# Antibody Fv variants against a Bacillales spore coat protein

We start with an antibody Fv whose loops rest on the strands and loops of a Bacillales spore coat protein. All the structures and binding effects we discuss are computed, not measured in a laboratory.

The target sequence: MDNKNCVCKAMKTLQKEQSILSGQLMEFHFICFSAITDTIPFMLLMKNNLKPLQAFTKCTVSPFFRLEKLNEDTCCAELSILEAIDMDGIPIDSCDDLYSLRKTKSCIIVDLNCFCAINPFPPNLVNRPLPEIEPK

The starting design: VH: QVQLQESGPGLVKPSQTLSLTCSFSGFSRKPPPLNAGWIRQPSGKGLEWLAHIGLTDRKFYNPSLKSRLTISKDTSKNQVSLKITSVTAADTAVYFCAHLDTIWRYFDYWGQGTLVTVSS VL: DIQMTQSTSSLSASVGDRVTITCRASQSINDFFNWYQQKPGKAVKLLIYYTDELYSGVPSRFSGSGSGTDYTLTISSLQQEDFATYFCQQYQDGVVTFGQGTKLEIK

In silico complex, binder last:
């Protein structure tokens, strides 16, 4: 049955691109060091009101997610929640203060048929390190 | 190499103010990020966090000691300082400064510590 | 105020043993939970951060686990250099609390 909504179909592509970023499909690596990125962060816009889905961690509400698992038959997805934080690790109220999307251990399961859009963000925002503190 | 070095008076009389300074060196960034905290350890006892200061100058204090503590930083000297007022013998301890990762909320670089003894 | 309790103050073990050190929070806490090693006359060393993440340069025989109130540090095969005091630490809302420490001694 191929009449699933476009968000469900597009999430398969996102899963593949995310796997490529993490190097899961590579047998060898020519670069021995890496700031390995493994996440394409995104928001999901709800069909009924065009607002981003928001989910709770213990401390914050966040509209930012990482795809963990996708069931293509049911269009259910397990998403982990990413916290939008400033340089002091404090959840932000304004996009101007956004420094990092910090991974959490909190997850939500969603029905992807409830959404009309995926709004992706740059992978290098995820677990973005503080400005480097290097030995001289 | 990355180093934090505590500096303090060694001996302080009761009721006086204890002043401690942590100097940062060996960081590639100029000025160095001065997000750091102070932790103390009385002889033979555990670690007690006193205060820390973040990159955006947010300050946090141990609630049981807050009225006696002041943390500050001086970016021109690459230093983080702690003052403890009205000291008693209970404030005798080794005092550590440590760099704080504000994102993951751990202390990764610690100084060797400086002993402060409160005695008449 | 959150209290961190390491119920065992001293633990004896032999080289090669699997050792587990526990830490209990007085209430459910977030995952900002860390483990440190202290040896006499040495700077404190970070081992594990964010409950189960291995800090750079720390041997893979160290691991962390836990959630809610109950957290553990495991050393899978104890080495001579691992005899030290171990502290847990939590961070919540700007407040930092350490456990009392568990001293790991030669049996």
């Amino acid at each position: 049955m191929d009449n699933k909504n476009c968000v469900c179909k597009a999430m398969k592509t996102l899963q593949k691109e995310q796997s490529i970023l993490s190097g899961q499909l590579m047998e060898f690596h020519f670069i021995c060091f890496s700031a390995i990125t493994d996440t394409i962060p995104f928001m999901l816009l709800m069909k009924n009101n065009l607002k981003p889905l928001q989910a709770f961690t213990k401390c914050t509400v966040s509209p930012f997610f990482r795809l963990e698992k996708l069931n293509e038959d049911t269009c259910c997805a397990e998403l982990s929640i990413l916290e939008a934080i400033d340089m002091d690790g404090i959840p932000i109220d304004s996009c101007d203060d956004l420094y990092s999307l910090r991974k959490t251990k909190s997850c939500i399961i969603v029905d992807l048929n409830c959404f009309c859009a995926i709004n992706p963000f740059p992978p290098n925002l995820v677990n973005r390190p503080l400005p480097e503190i290097e030995p001289k | 190499q990355v180093q934090l070095q505590e500096s303090g008076p060694g001996l302080v009389k009761p009721s006086q103010t204890l002043s401690l300074t942590c100097s940062f060196s060996g960081f590639s960034r100029k000025p160095p990020p001065l997000n750091a905290g102070w932790i103390r350890q009385p002889s033979g006892k555990g670690l007690e966090w006193l205060a820390h200061i973040g990159l955006t100058d947010r300050k946090f204090y141990n609630p049981s000691l807050k009225s006696r503590l002041t943390i500050s930083k001086d970016t021109s000297k690459n230093q983080v300082s702690l003052k403890i007022t009205s000291v008693t013998a209970a404030d005798t301890a080794v005092y550590f400064c440590a760099h704080l990762d504000t994102i993951w909320r751990y202390f990764d670089y610690w100084g060797q510590g400086t002993l402060v003894t409160v005695s008449s | 105020d959150i209290q961190m309790t390491q119920s065992t103050s001293s633990l004896s073990a032999s080289v090669g043993d699997r050792v587990t050190i526990t830490c209990r929070a007085s209430q459910s806490i977030n995952d900002f939970f860390n483990w440190y090693q202290q040896k006499p006359g040495k700077a404190v060393k970070l081992l594990i951060y964010y409950t189960d993440e291995l800090y750079s340069g720390v041997p893979s025989r160290f691991s962390g686990s836990g959630s809610g109130t109950d957290y553990t540090l495991t050393i899978s095969s104890l080495q001579q250099e691992d005899f030290a005091t171990y502290f847990c630490q939590q961070y919540q809302d700007g407040v930092v609390t350490f456990g009392q420490g568990t001293k790991l001694e030669i049996k």

Numbering runs sequentially along each chain, and binder residues are marked VH or VL. In CDR-H2, VH L55 and T56 hydrogen-bond to target D88, while VH R58 forms salt bridges with target D86 and D88. In CDR-H3, VH I103 lies against target I85 and L130, and VH W104 against target R102 and N127. Alongside, VL F32 rests on target R102, and VL D52 pairs with target K105. This is our first working design, meaning the best so far, on which each variant is built.

1. We begin with VH T102Q and I103W: predicted binding deteriorates sharply versus the working design. VH T102 had hydrogen-bonded to the backbone of target M87, and VH I103 had fitted against target I85 and L130. Now no reliable pose emerges. Two larger neighbours may crowd the loop, but we cannot separate their effects.

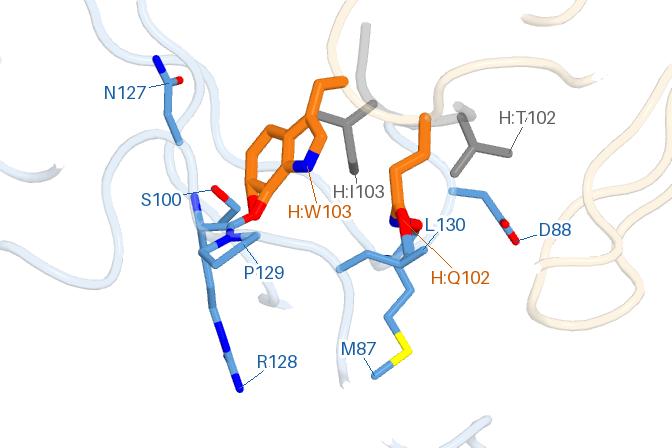
VH I103W and T102Q near target M87, D88 and L130, with old side chains gray, new ones orange and target residues blue. Each close-up shows one of several predicted models, with close polar atoms joined by dashes; the text follows the consensus of the predictions, so the two can differ.

2. Under VH G54H and D101S, computed binding is far worse. The original residues only graze the target, VH G54 at target D88 and VH D101 at target L130, and the variant cannot be placed with confidence. Such faint contacts do not explain the loss; altered loop shape is one possibility.

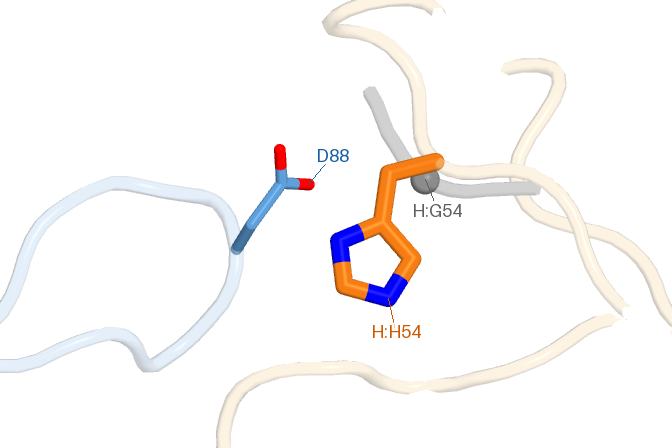
VH G54H beside target D88, laid onto the earlier design's pose.

3. The variant with VH D101V and VL I29Q, set against the working design, is a much weaker predicted binder. VL I29 had bonded to target K58 through its backbone, which glutamine could also supply, but the new pose is uncertain. Both replacements of VH D101 accompany large losses, hinting at a structural role, though neither comes alone.

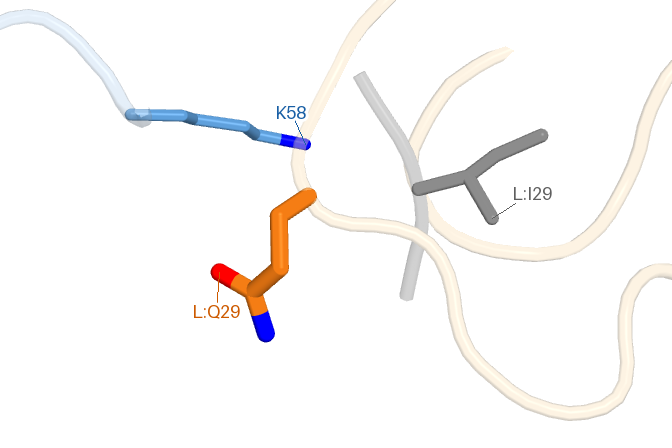
VL I29Q beside target K58, laid onto the earlier design's pose.

4. We check VH T56S, and the prediction looks like a downgrade. Threonine had hydrogen-bonded to target D88 through both backbone and side chain while nestling against it. Serine keeps the hydroxyl and drops the methyl. That packing may matter in this setting, but we have no dependable pose to confirm it.

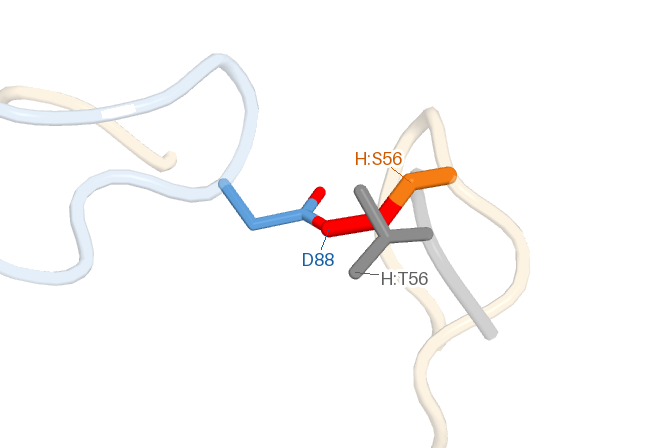
VH T56S next to target D88.

5. Against the working design, VH I103L with VL N30S is predicted to give a better binder. Leucine keeps the backbone hydrogen bond to target R102 and shifts its packing from target I85 and L130 to R102 and N127. VH L55 gains contact with target L130, while VH T102 loses its bond to target M87. VL position 30 only brushes target K58 either way, so leucine's different branching is the likelier, though unproven, explanation. We carry both substitutions forward.

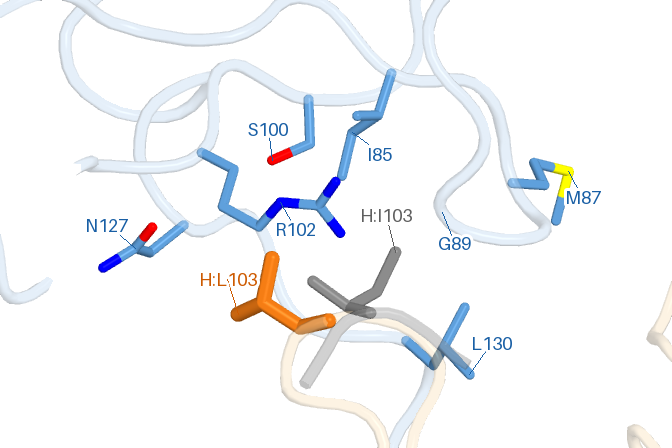
VH I103L among target I85, R102, N127 and L130.

6. With VH L103I and R105S, the binder is expected to rank far below the working design. The first substitution reverses the leucine change. The second removes an arginine that hydrogen-bonds to the backbone of target D88 and G89, probably beyond serine's reach. No convincing pose remains, and either change could contribute.

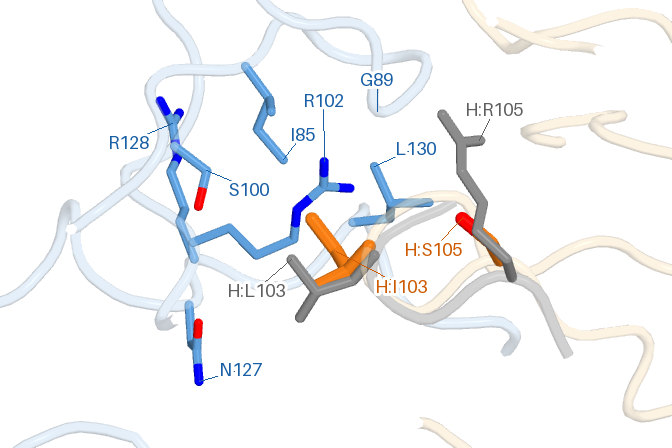
VH L103I and R105S near target I85, G89, R102 and N127.

7. Next, VH T102N: predicted binding holds steady. Asparagine keeps threonine's contacts with target D88 and L130 and adds a hydrogen bond to the backbone of target M87. However, VH R58 loses its salt bridge to target D88, and VH R105 lets go of target G89. The changes seem to cancel, and we keep threonine.

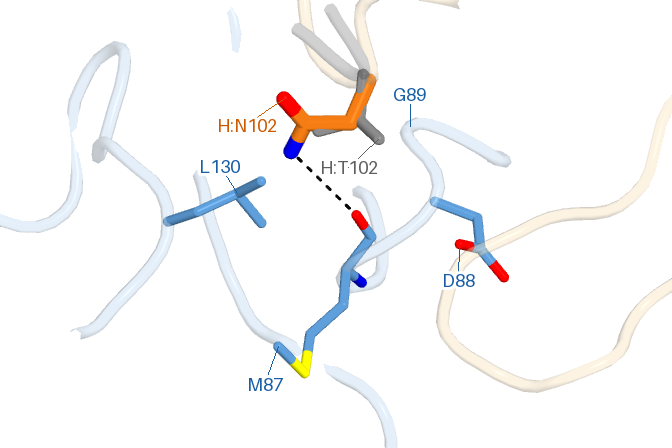
VH T102N beside target M87, D88, G89 and L130.

8. Under VH T102Q and W104D, modelled binding is much worse. Threonine had touched target D88 and L130, and tryptophan had covered target R102 and N127. The variant has no trustworthy pose. Aspartate might look like a partner for that arginine, but it gives up a broad aromatic face. That is a plausible cost, although the glutamine may share the blame.

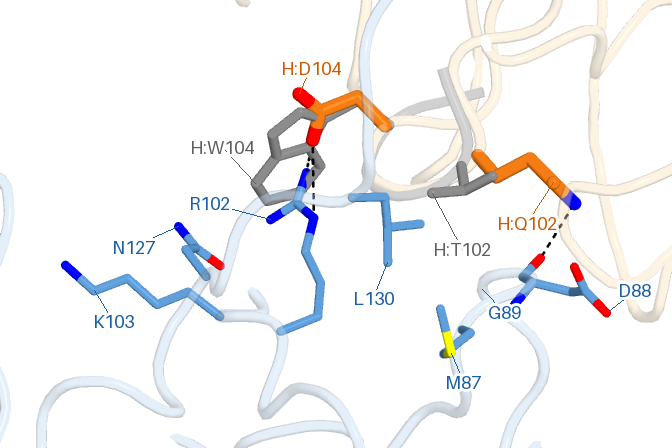
VH T102Q and W104D near target D88, R102, N127 and L130.

9. The VH R105K variant, set against the working design, is a stronger predicted binder. Lysine still bonds to the backbone of target D88 and lies against target G89, though the hydrogen bond to G89 goes. It also avoids the old arginine's close approach to positively charged target R102, which suggests less repulsion. Elsewhere, VH F60 meets target I90, and target K58 trades its hydrogen bond with VL I29 for a salt bridge with VL D31. The lysine joins the working design.

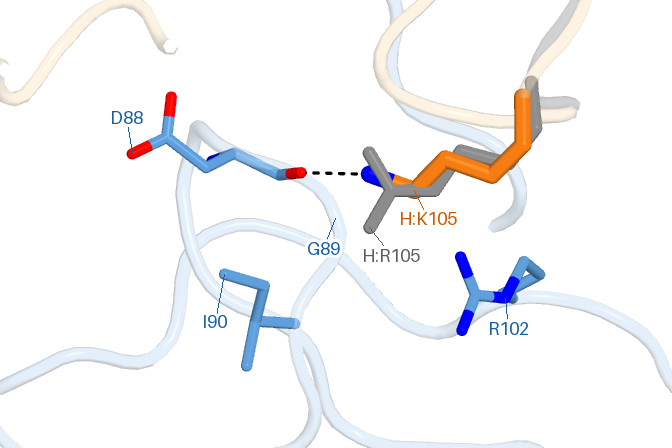
VH R105K among target D88, G89, I90 and R102.

10. We check VH L103E, and the computed result looks like a steep downgrade. Leucine had rested on target R102 and N127; with glutamate, the pose is unresolved. This substitution stands alone, so we can reasonably infer that the site prefers a nonpolar side chain to an acid, despite the nearby arginine.

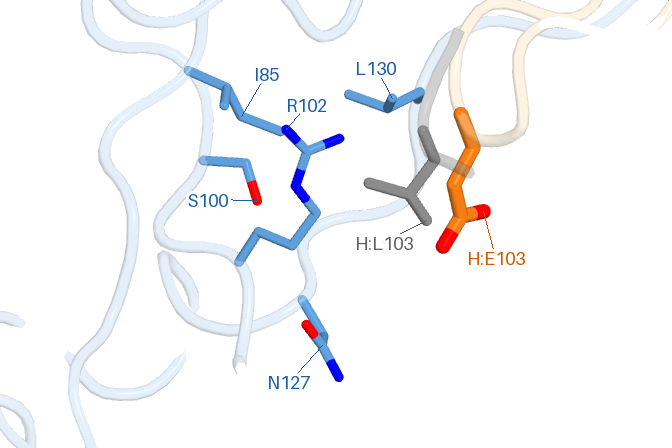
VH L103E among target I85, R102, N127 and L130.

11. Against the working design, VH T102P with L103I is predicted to leave a far poorer binder. Proline extends threonine's contact with target D88 to M87 and L130, while isoleucine packs against target I85 and Y99 in place of R102 and N127. VL I29 regains its bond to target K58, but VH R29, L55 and F60 lose contacts with target P131, L130 and I90, respectively. Local gains may come at the expense of the wider fit.

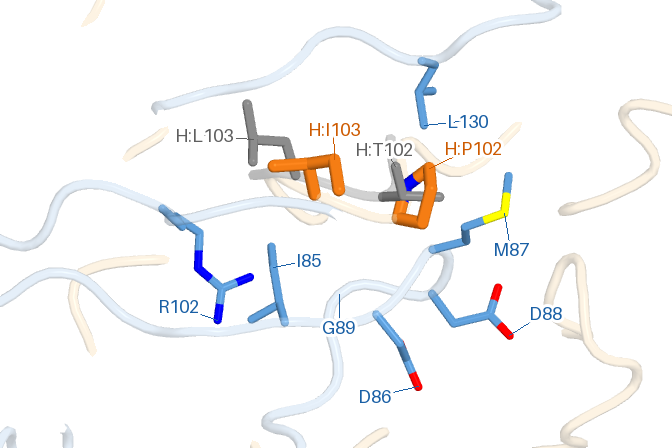
VH L103I and T102P near target I85, M87, D88, R102 and L130.

12. With VH G54L and W104Y, the binder is expected to rank above the working design. Leucine presses against target D88, which glycine hardly reached. Tyrosine preserves the aromatic contact with target R102 and N127 and adds hydrogen bonds to target N127 and the backbone of target K103. VH P31 and L55 gain contacts with target I133 and M87, while VH F60 and T102 lose theirs with target I90 and D88. Either substitution could help, and both go forward.

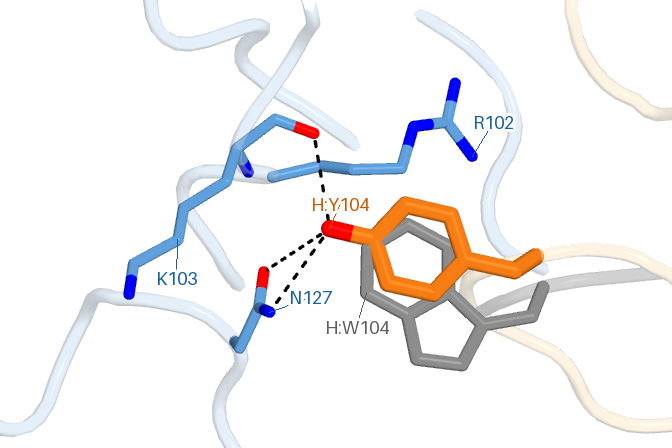
VH W104Y beside target R102, K103 and N127.

13. Now VL F32K and D52Y: predicted binding deteriorates greatly. Phenylalanine had leaned on target R102, and aspartate had formed a salt bridge with target K105. We get no reliable pose, but adding a positive charge and removing a negative one probably suits this basic patch poorly.

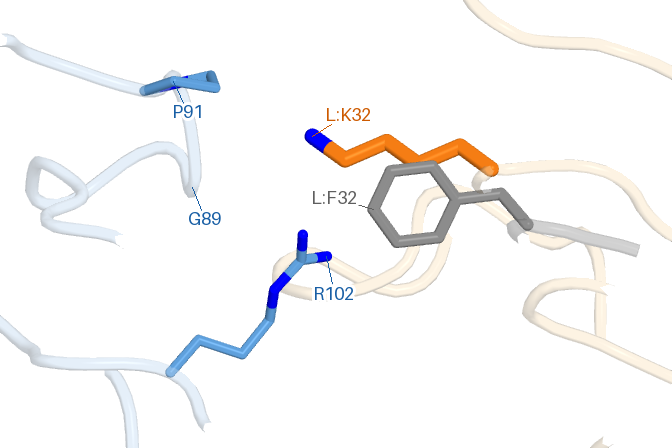
VL F32K near target G89, P91 and R102.

14. Under VH T56S, this time in the present working design, predicted binding is essentially unaffected. Serine keeps the backbone and side-chain hydrogen bonds to target D88 but loses the packing. VH S28 gains a bond to target E132, while VH P31 leaves target I133 and VH R58 loses its bridge to target D88. Compared with variant 4, this suggests that the methyl's value depends on its surroundings. Threonine stays.

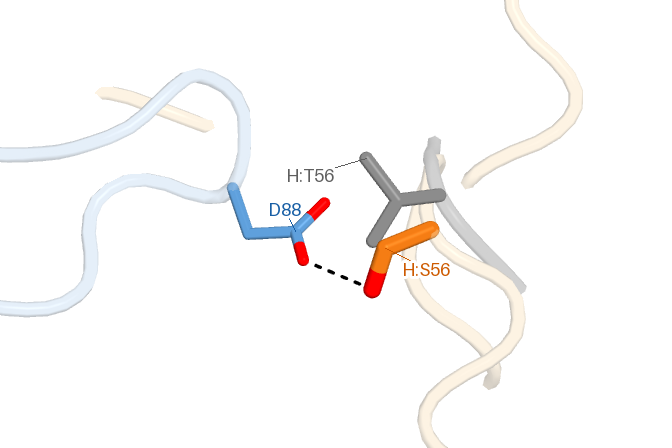
VH T56S alongside target D88.

The best design overall is variant 12, carrying VH G54L, I103L, W104Y and R105K, with VL N30S. It is predicted to bind far better than the start, and its interface is modelled with confidence.

Its sequence: VH: QVQLQESGPGLVKPSQTLSLTCSFSGFSRKPPPLNAGWIRQPSGKGLEWLAHILLTDRKFYNPSLKSRLTISKDTSKNQVSLKITSVTAADTAVYFCAHLDTLYKYFDYWGQGTLVTVSS VL: DIQMTQSTSSLSASVGDRVTITCRASQSISDFFNWYQQKPGKAVKLLIYYTDELYSGVPSRFSGSGSGTDYTLTISSLQQEDFATYFCQQYQDGVVTFGQGTKLEIK

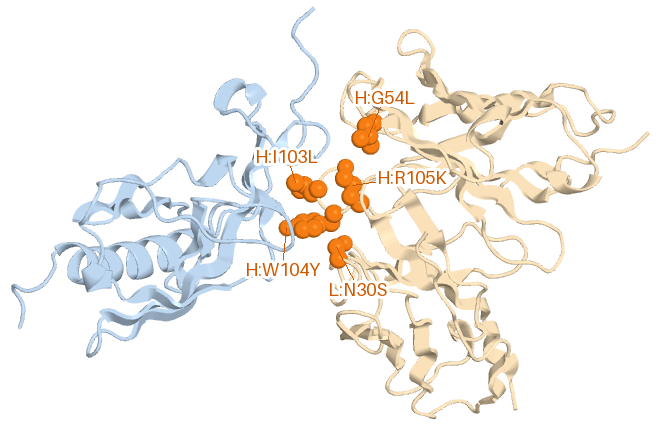
The whole final complex, with the target pale blue, the binder pale orange and side chains that differ from the start as orange spheres.

So what does this target want? Around its acidic D86 and D88, the predictions favor a positive VH R58, a hydroxyl at VH 56, most safely threonine, and nonpolar packing from VH L54 and L55. At target R102 and N127, they favor leucine at VH 103 and an aromatic that can hydrogen-bond, tyrosine, at VH 104, though both arrive in paired substitutions. At VH 105, lysine is preferred to arginine. The favored light chain offers aromatic VL F32 to target R102, and acidic VL D52 and E53 to target K105.

The predictions argue against glutamate at VH 103 and, less directly, against losing the aromatic at VH 104, replacing VH D101, putting glutamine or proline at VH 102, or making the light chain more positive where it faces target R102 and K105.